The target is ZapA from Pseudomonadota, a bacterial cell division protein. Its binding site combines a largely hydrophobic helical surface with an exposed strand edge.

Target sequence: MNEQVVELQVRDRKFIFKIPYSDYLPFKEAEKRVIELIEEINPPEDKLDYGFVYCALKLAIENNKLQENTISEANETEKQIHNLTEKLEIFLNQ

The starting design is a 63-residue minibinder with two helices and a short strand between them.

Starting sequence: MDDDDDDDDRRRRAQNLAMYIAAAIFLGFFSGDDDPTTTIDIDSSRSPEEMFEEAVRMLRERL

The two are predicted to dock like this:
Amino acid sequence: MNEQVVELQVRDRKFIFKIPYSDYLPFKEAEKRVIELIEEINPPEDKLDYGFVYCALKLAIENNKLQENTISEANETEKQIHNLTEKLEIFLNQ
Amino acid sequence: MDDDDDDDDRRRRAQNLAMYIAAAIFLGFFSGDDDPTTTIDIDSSRSPEEMFEEAVRMLRERL
């Protein structure tokens, strides 16, 4: 099957993604979004990994807002996400 | 939700991929080795939601 290998390098780590060719353009848009978020977060070098999970948490929250269901559907998972996001923000700014 | 339209699907797909990528990268830092290279197959056995939930589990253990 026709897949494409795309490399994303973060500092001294490489992440190699295998994606279908049909996902190349969406992947590049997603990669750009992740990079923009990580630059905004600007995590310390020893906490770069936590910067990426912070990106994932922020994006999960944004996905809920796009659905516009967050008003009355707050559940334990969404509560956990917000709690973790706040703790991680404090951790990253130490 | 019911009946989100096509424009929302397109935007949601891009955001789901971004979430997947960020979660997968995080998990790659902890995949067990000092290996500087981690291979991630996006259309593999893990959905974006499964990848994200695993990242959350890992984060909770470390915070």

All structures and binding effects described here come from computation, not measurement. Each variant makes one or more swaps in the binder and is compared with the best design so far.

## Variant 1

Good or bad for binding: N16H, A18N, F26L and L63Y together?

Prediction: Bad. In the binder's first helix, Asn18 adds a hydrogen bond to target Asn63, but puts a polar group against nonpolar target Ala30 and Leu59. Binder Leu26 reaches target Phe52 while losing Asp49 and Tyr50. Either change could be costly, but neither is tested alone. The starting design stays.

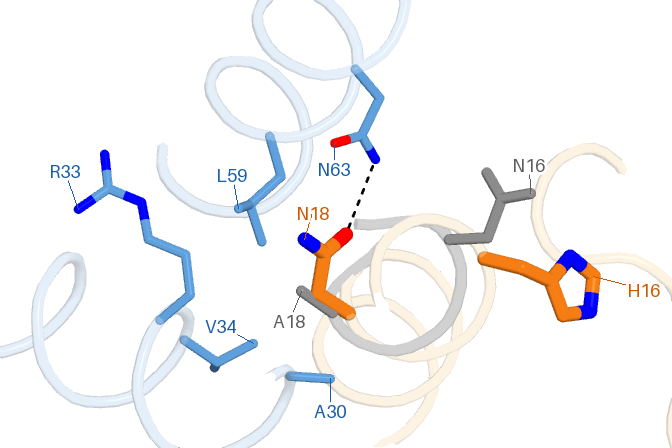
A18N and N16H, with old side chains in gray, new ones in orange and target residues, including Ala30, Leu59 and Asn63, in blue. The close-ups each come from a single predicted structure, whose polar contacts are dashed; the text counts only contacts that most of the models share.

## Variant 2

Is the F26I, F29S, I40V, D41R variant predicted to strengthen or weaken binding?

Prediction: It weakens binding greatly. Binder Phe29, late in the first helix, lies against target Arg13, Phe15, Leu48, Asp49 and Phe52, a patch that little serine only grazes. Binder Val40 also loses a backbone hydrogen bond to target Lys18. The missing ring is a plausible cause, though the other swaps may contribute.

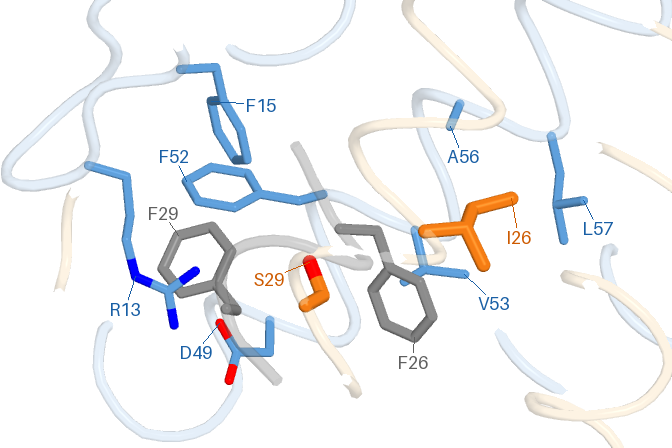
F29S and F26I near target Arg13, Phe15, Asp49, Phe52 and Val53.

## Variant 3

Would A14Y, Q15H, I40W and R62I disrupt binding to the target?

Prediction: Yes, severely. The binder cannot be placed reliably, so its new contacts are unknown. Binder Ile40 originally pairs with the target strand and rests on target Phe17. Tryptophan there, or tyrosine in place of binder Ala14, may be too bulky.

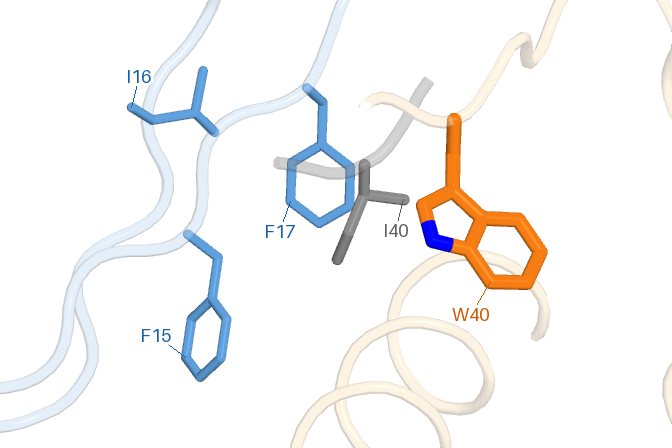
I40W beside target Phe15, Ile16 and Phe17.

## Variant 4

Good or bad for binding: D41V?

Prediction: Neither good nor bad. Valine removes a negative charge from the binder loop near target Glu3 and keeps the contact with target Lys18. The like-charge repulsion apparently costs little, and the swap is not kept.

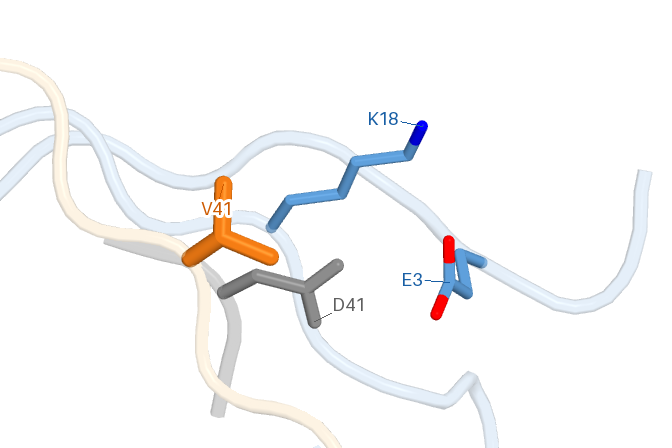
D41V with target Glu3 and Lys18.

## Variant 5

Is the G28D variant predicted to strengthen or weaken binding?

Prediction: Neither; binding stays about the same. Binder Asp28 keeps glycine's backbone hydrogen bond to target Arg13, adds a salt bridge to it and touches target Phe15. Meanwhile, binder Ile25 loses target Leu8 and Phe17, so gains and losses may cancel.

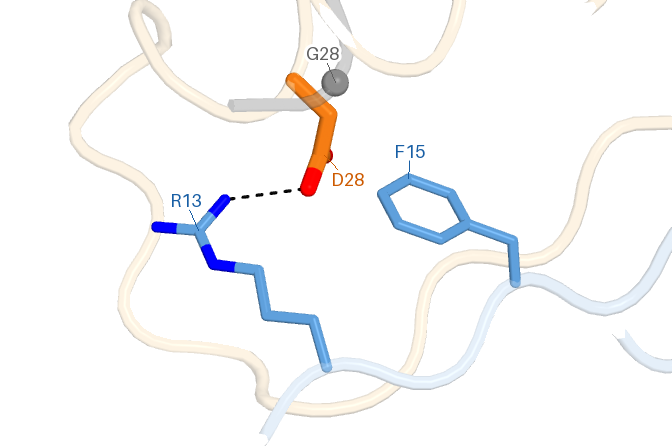
G28D next to target Arg13 and Phe15.

## Variant 6

Would I42E disrupt binding to the target?

Prediction: No, binding looks undisturbed. In the binder loop, Ile42 contacts target Phe17, Ile19 and Phe27 and shares a backbone hydrogen bond with Lys18. Glutamate merely brushes that lysine. The contacts do not explain why these losses are tolerated.

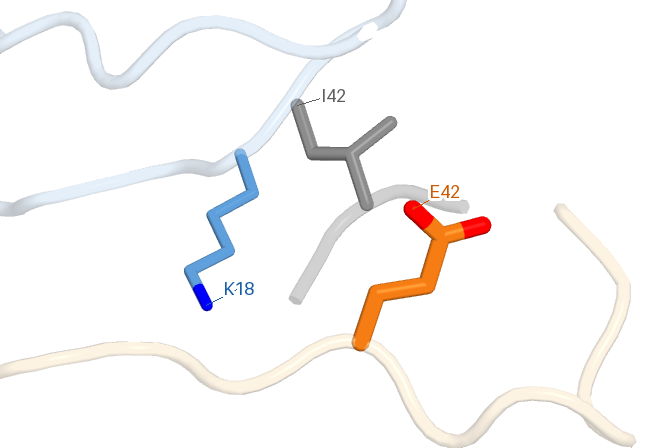
I42E near target Lys18, with the old binder laid onto the new pose.

## Variant 7

Good or bad for binding: L17F, A18V, I21L and G28P together?

Prediction: Very bad. No dependable bound arrangement emerges. All the swaps lie in the binder's first helix, where Leu17, Ala18 and Ile21 originally fit against target residues including Pro26, Phe27 and Ala30. Reshaped side chains may spoil that fit despite remaining hydrophobic, and proline may distort the helix.

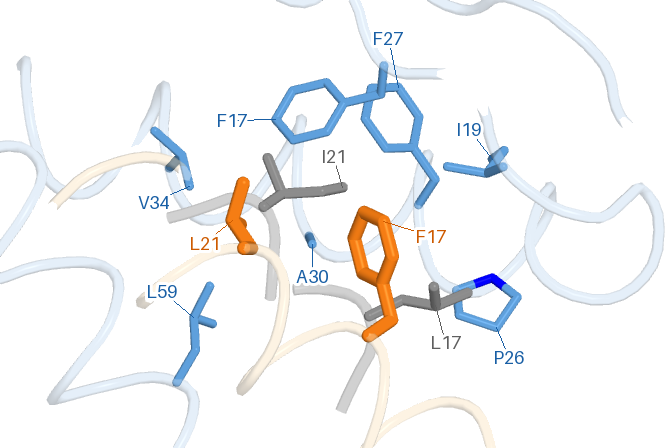
I21L and L17F among target Phe17, Pro26, Phe27, Ala30 and Val34.

## Variant 8

Is the F52L variant predicted to strengthen or weaken binding?

Prediction: It strengthens binding. In the binder's second helix, Phe52 touches target Ala56, Leu57, Ala60 and Ile81, whereas leucine keeps only the alanines. Elsewhere, binder Tyr20 and Ala24 gain target Phe17, and binder Ile25 trades target Leu8 and Phe17 for Val10. The smaller side chain may let the helices settle more comfortably. F52L is carried forward in the new best design so far.

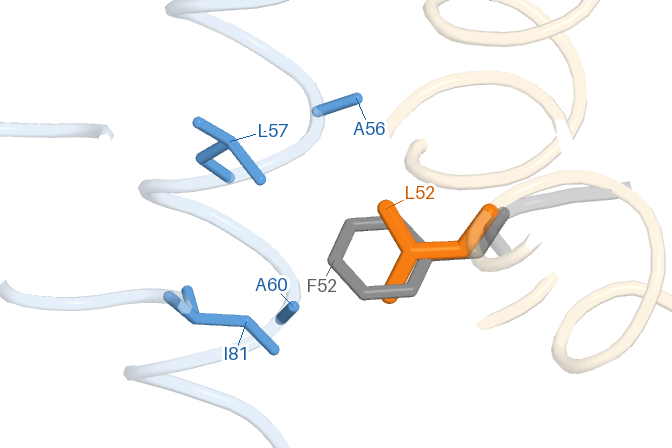
F52L with target Ala56, Leu57, Ala60 and Ile81.

## Variant 9

Would P36S disrupt binding to the target?

Prediction: No, binding looks unchanged. This loop residue, just ahead of the binder's strand, makes a backbone hydrogen bond with target Lys14 as either proline or serine. The swap is not adopted.

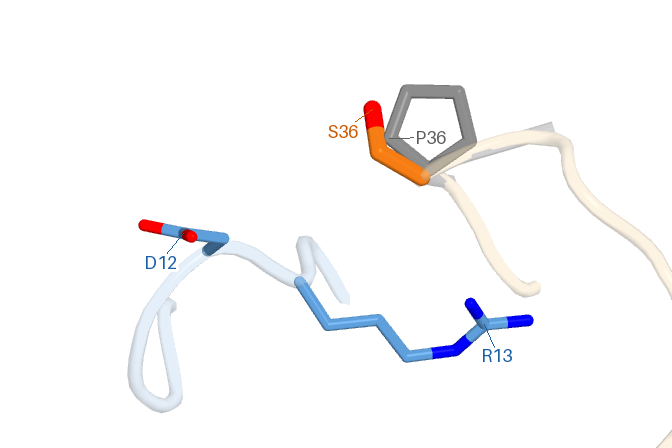
P36S near target Asp12 and Arg13.

## Variant 10

Good or bad for binding: L17I, F26I, F29L and L63I together?

Prediction: Very bad. Binder Ile26 gives up target Asp49 and Tyr50 while gaining Phe52, and binder Leu29 loses target Val10 and Arg13. Binder Ile17 and Ile63 both gain contacts. This suggests that aliphatic side chains replace the broad rings poorly, although no swap is isolated.

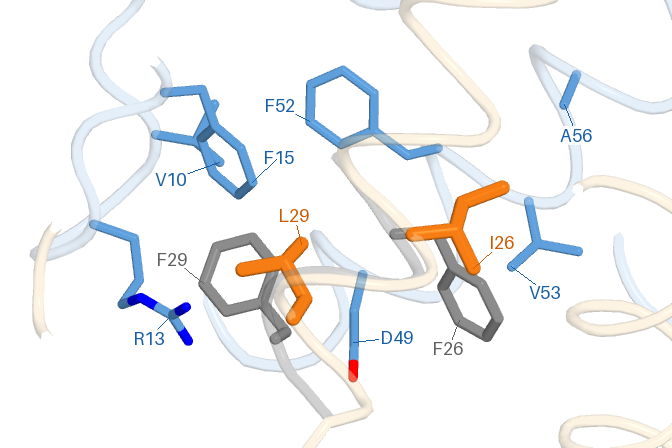
F29L and F26I with target Val10, Arg13, Phe15, Asp49, Phe52 and Val53.

## Variant 11

Is the N16S, I21Q, D35N, L63E variant predicted to strengthen or weaken binding?

Prediction: It weakens binding sharply. The binder's placement is too uncertain to reveal new contacts. Binder Ile21 normally nestles among target Phe17, Phe27, Ala30 and Val34, an oily setting unlikely to suit glutamine's amide. That makes I21Q a suspect, without clearing the other swaps.

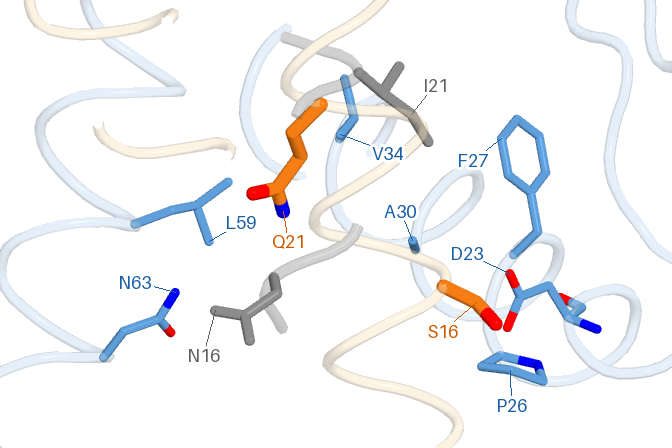
I21Q and N16S near target Phe27, Ala30, Val34 and Asn63, with the variant laid onto the earlier design's pose.

## Variant 12

Would F26Y, F30I, I42V and V56T disrupt binding to the target?

Prediction: No, binding holds about steady. Binder Tyr26 keeps a ring against target Asp49 and Val53, and binder position 30 has little contact either way. Binder Val42 preserves the backbone bond with target Lys18, and binder Thr56 still meets target Leu84. Enough of the fit seems to survive, but none of the swaps is kept.

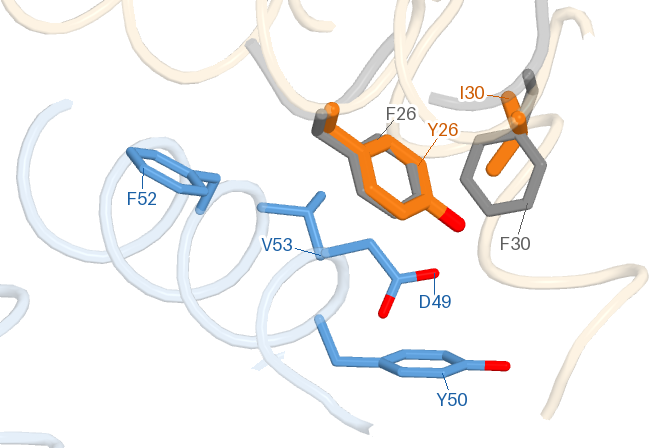
F26Y and F30I beside target Asp49, Tyr50, Phe52 and Val53.

## Variant 13

Good or bad for binding: M19I, F29Y, P36S and T38V together?

Prediction: Bad. Binder Tyr29 loses target Val10 and Phe15, perhaps because its hydroxyl is hard to accommodate. Binder Val38 lacks threonine's hydrogen bond to target Arg13, and binder Ser36 loses the backbone bond with target Lys14. These losses may together outweigh the new contact between binder Ile19 and target Leu59.

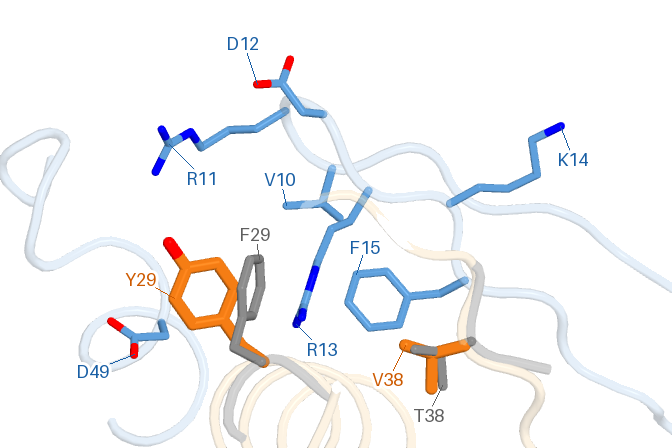
F29Y and T38V near target Val10, Arg13, Lys14, Phe15 and Asp49.

## Variant 14

Is the A23I variant predicted to strengthen or weaken binding?

Prediction: It weakens binding. Ala23, in the binder's first helix, scarcely reaches target Ala56. Isoleucine makes that contact, but binder Leu52 loses it, and binder Phe26 shifts from target Tyr50 to Phe52. The extra bulk probably displaces its neighbours.

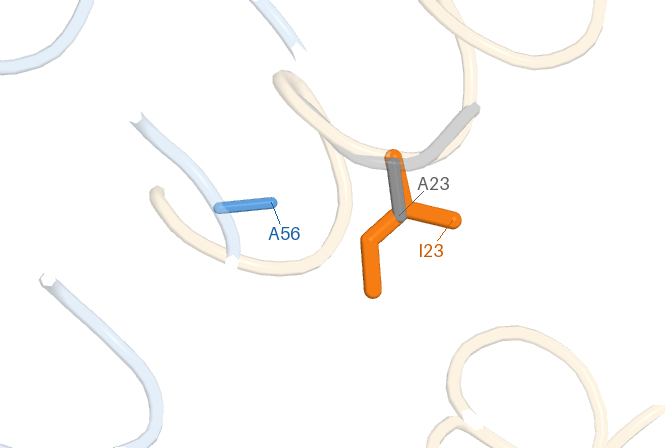
A23I beside target Ala56.

## Variant 15

Would L17N disrupt binding to the target?

Prediction: Yes, binding is weakened. Binder Leu17 leans from the first helix onto target Pro26 and Phe27, whereas asparagine only skims Pro26 and Ala30. A shorter, polar side chain seems a poor cover for this nonpolar patch.

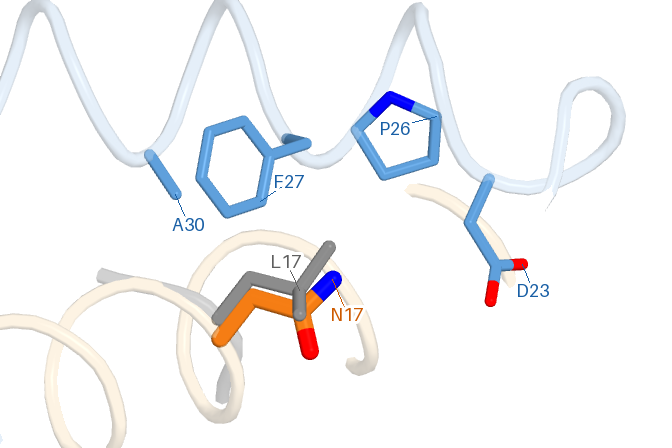
L17N with target Asp23, Pro26, Phe27 and Ala30.

## Variant 16

Good or bad for binding: F29V?

Prediction: Bad. Valine retains target Phe15 and Asp49 but falls short of Val10 and Arg13. Made alone, this swap supports what the combined variants with serine, leucine and tyrosine suggest: binder position 29 favors phenylalanine's large, nonpolar ring.

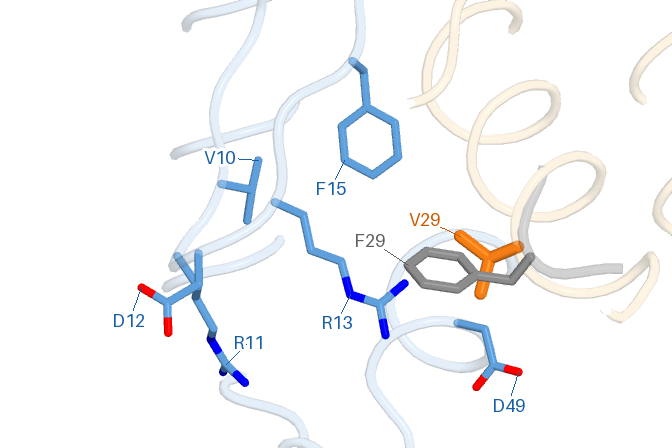
F29V among target Val10, Arg13, Phe15 and Asp49.

## Variant 17

Is the Q15N, D35P, T39V, S44P variant predicted to strengthen or weaken binding?

Prediction: It strengthens binding. Binder Gln15 has a backbone-mediated hydrogen bond to target Asn63; the shorter Asn15 hydrogen-bonds to that residue and also fits against it and target Leu59. Nearby, binder Arg12 gains target Asn63 and Leu66, while binder Arg13 loses its salt bridge with target Asp23.

Binder Val39 has less contact with the target strand than threonine does. Neither proline steadily touches the target, though both may stiffen the binder's loops. No single swap can take the credit, and all four join F52L in the best design so far.

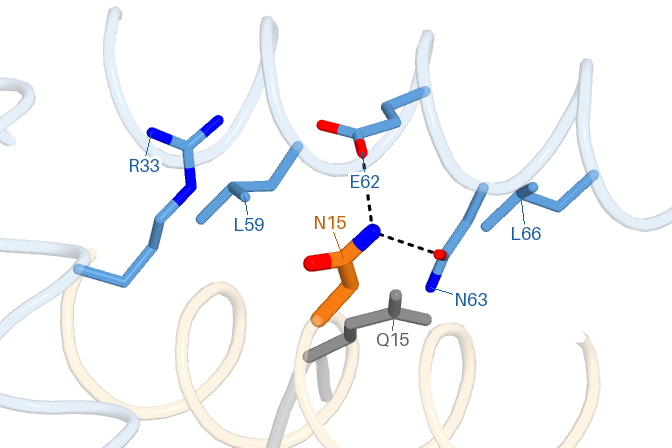
Q15N near target Leu59, Glu62, Asn63 and Leu66.

## Variant 18

Would P36S disrupt binding in this updated design?

Prediction: Yes, binding is now weakened. The backbone bond with target Lys14 remains, and binder Val39 even gains target Ile16, so the contacts offer no explanation. Since the same swap is neutral in variant 9, its effect may depend on the surrounding loop, which now includes binder Pro35. The binder keeps Pro36.

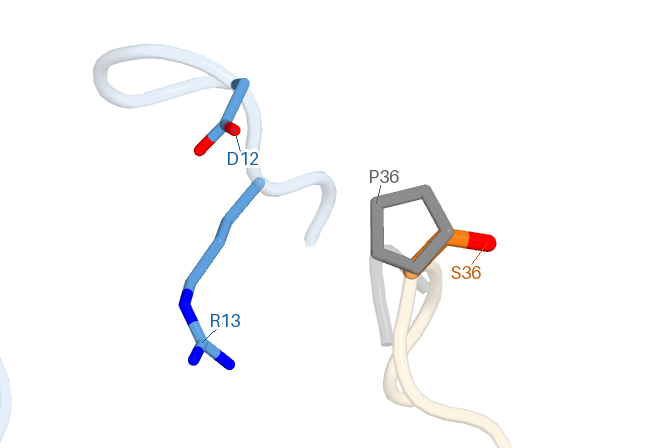
P36S beside target Asp12 and Arg13.

## Variant 19

Good or bad for binding: D2N?

Prediction: Neither good nor bad. At the start of the binder's first helix, neither aspartate nor asparagine has lasting contact with the target, which probably makes the charge unimportant. The swap is left out.

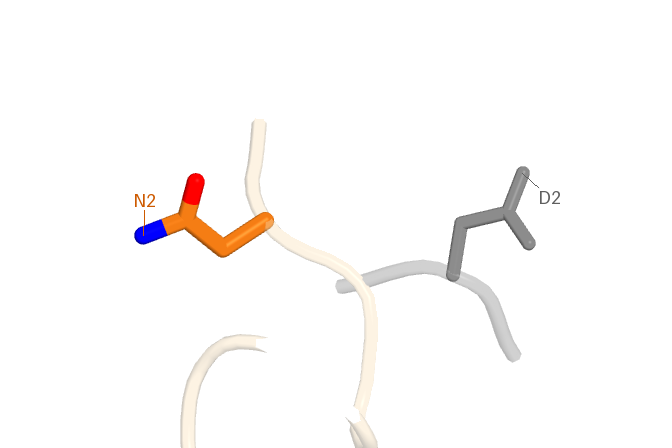
D2N, with the old binder laid onto the new pose and no target residue close enough to draw.

## The resulting design

The best design overall carries Q15N, D35P, T39V, S44P and F52L. It is predicted to bind better than the starting design, and its interface is modelled with confidence.

Final sequence: MDDDDDDDDRRRRANNLAMYIAAAIFLGFFSGDDPPTTVIDIDPSRSPEEMLEEAVRMLRERL

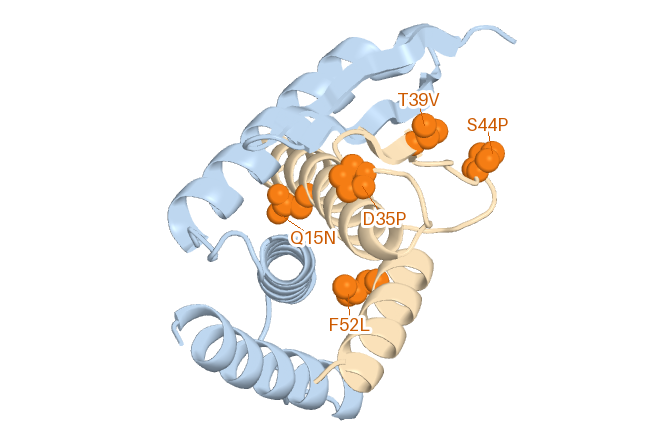
The whole final complex, with the target in pale blue, the binder in pale orange and side chains that differ from the start as orange spheres.

## What ZapA wants from a binder

The predictions favor a closely fitted hydrophobic face on the binder's first helix. Single swaps support nonpolar Leu17 beside target Pro26, small Ala23 near target Ala56, and Phe29 spanning target Arg13, Phe15 and Asp49. Combined swaps suggest, less firmly, keeping binder Ala18, Ile21 and an aromatic ring at position 26.

Along the target's strand edge, the favored design pairs the backbone of binder Pro36, Thr38 and Ile40 with target Lys14 and Ile16. In the binder's second helix, leucine is preferred to phenylalanine at position 52, while Leu59 covers target Tyr50, Val53, Leu84 and Leu88. Binder Asn15 offers a polar partner to target Asn63 and is favored as a set with binder Pro35, Val39 and Pro44.

Changing the charge at binder positions 2, 28, 41 or 42 brings no predicted gain. The predictions argue against polar side chains in the core of the binder's hydrophobic face, extra bulk at position 23, replacing Phe29, and giving up Pro36 in the final design's loop.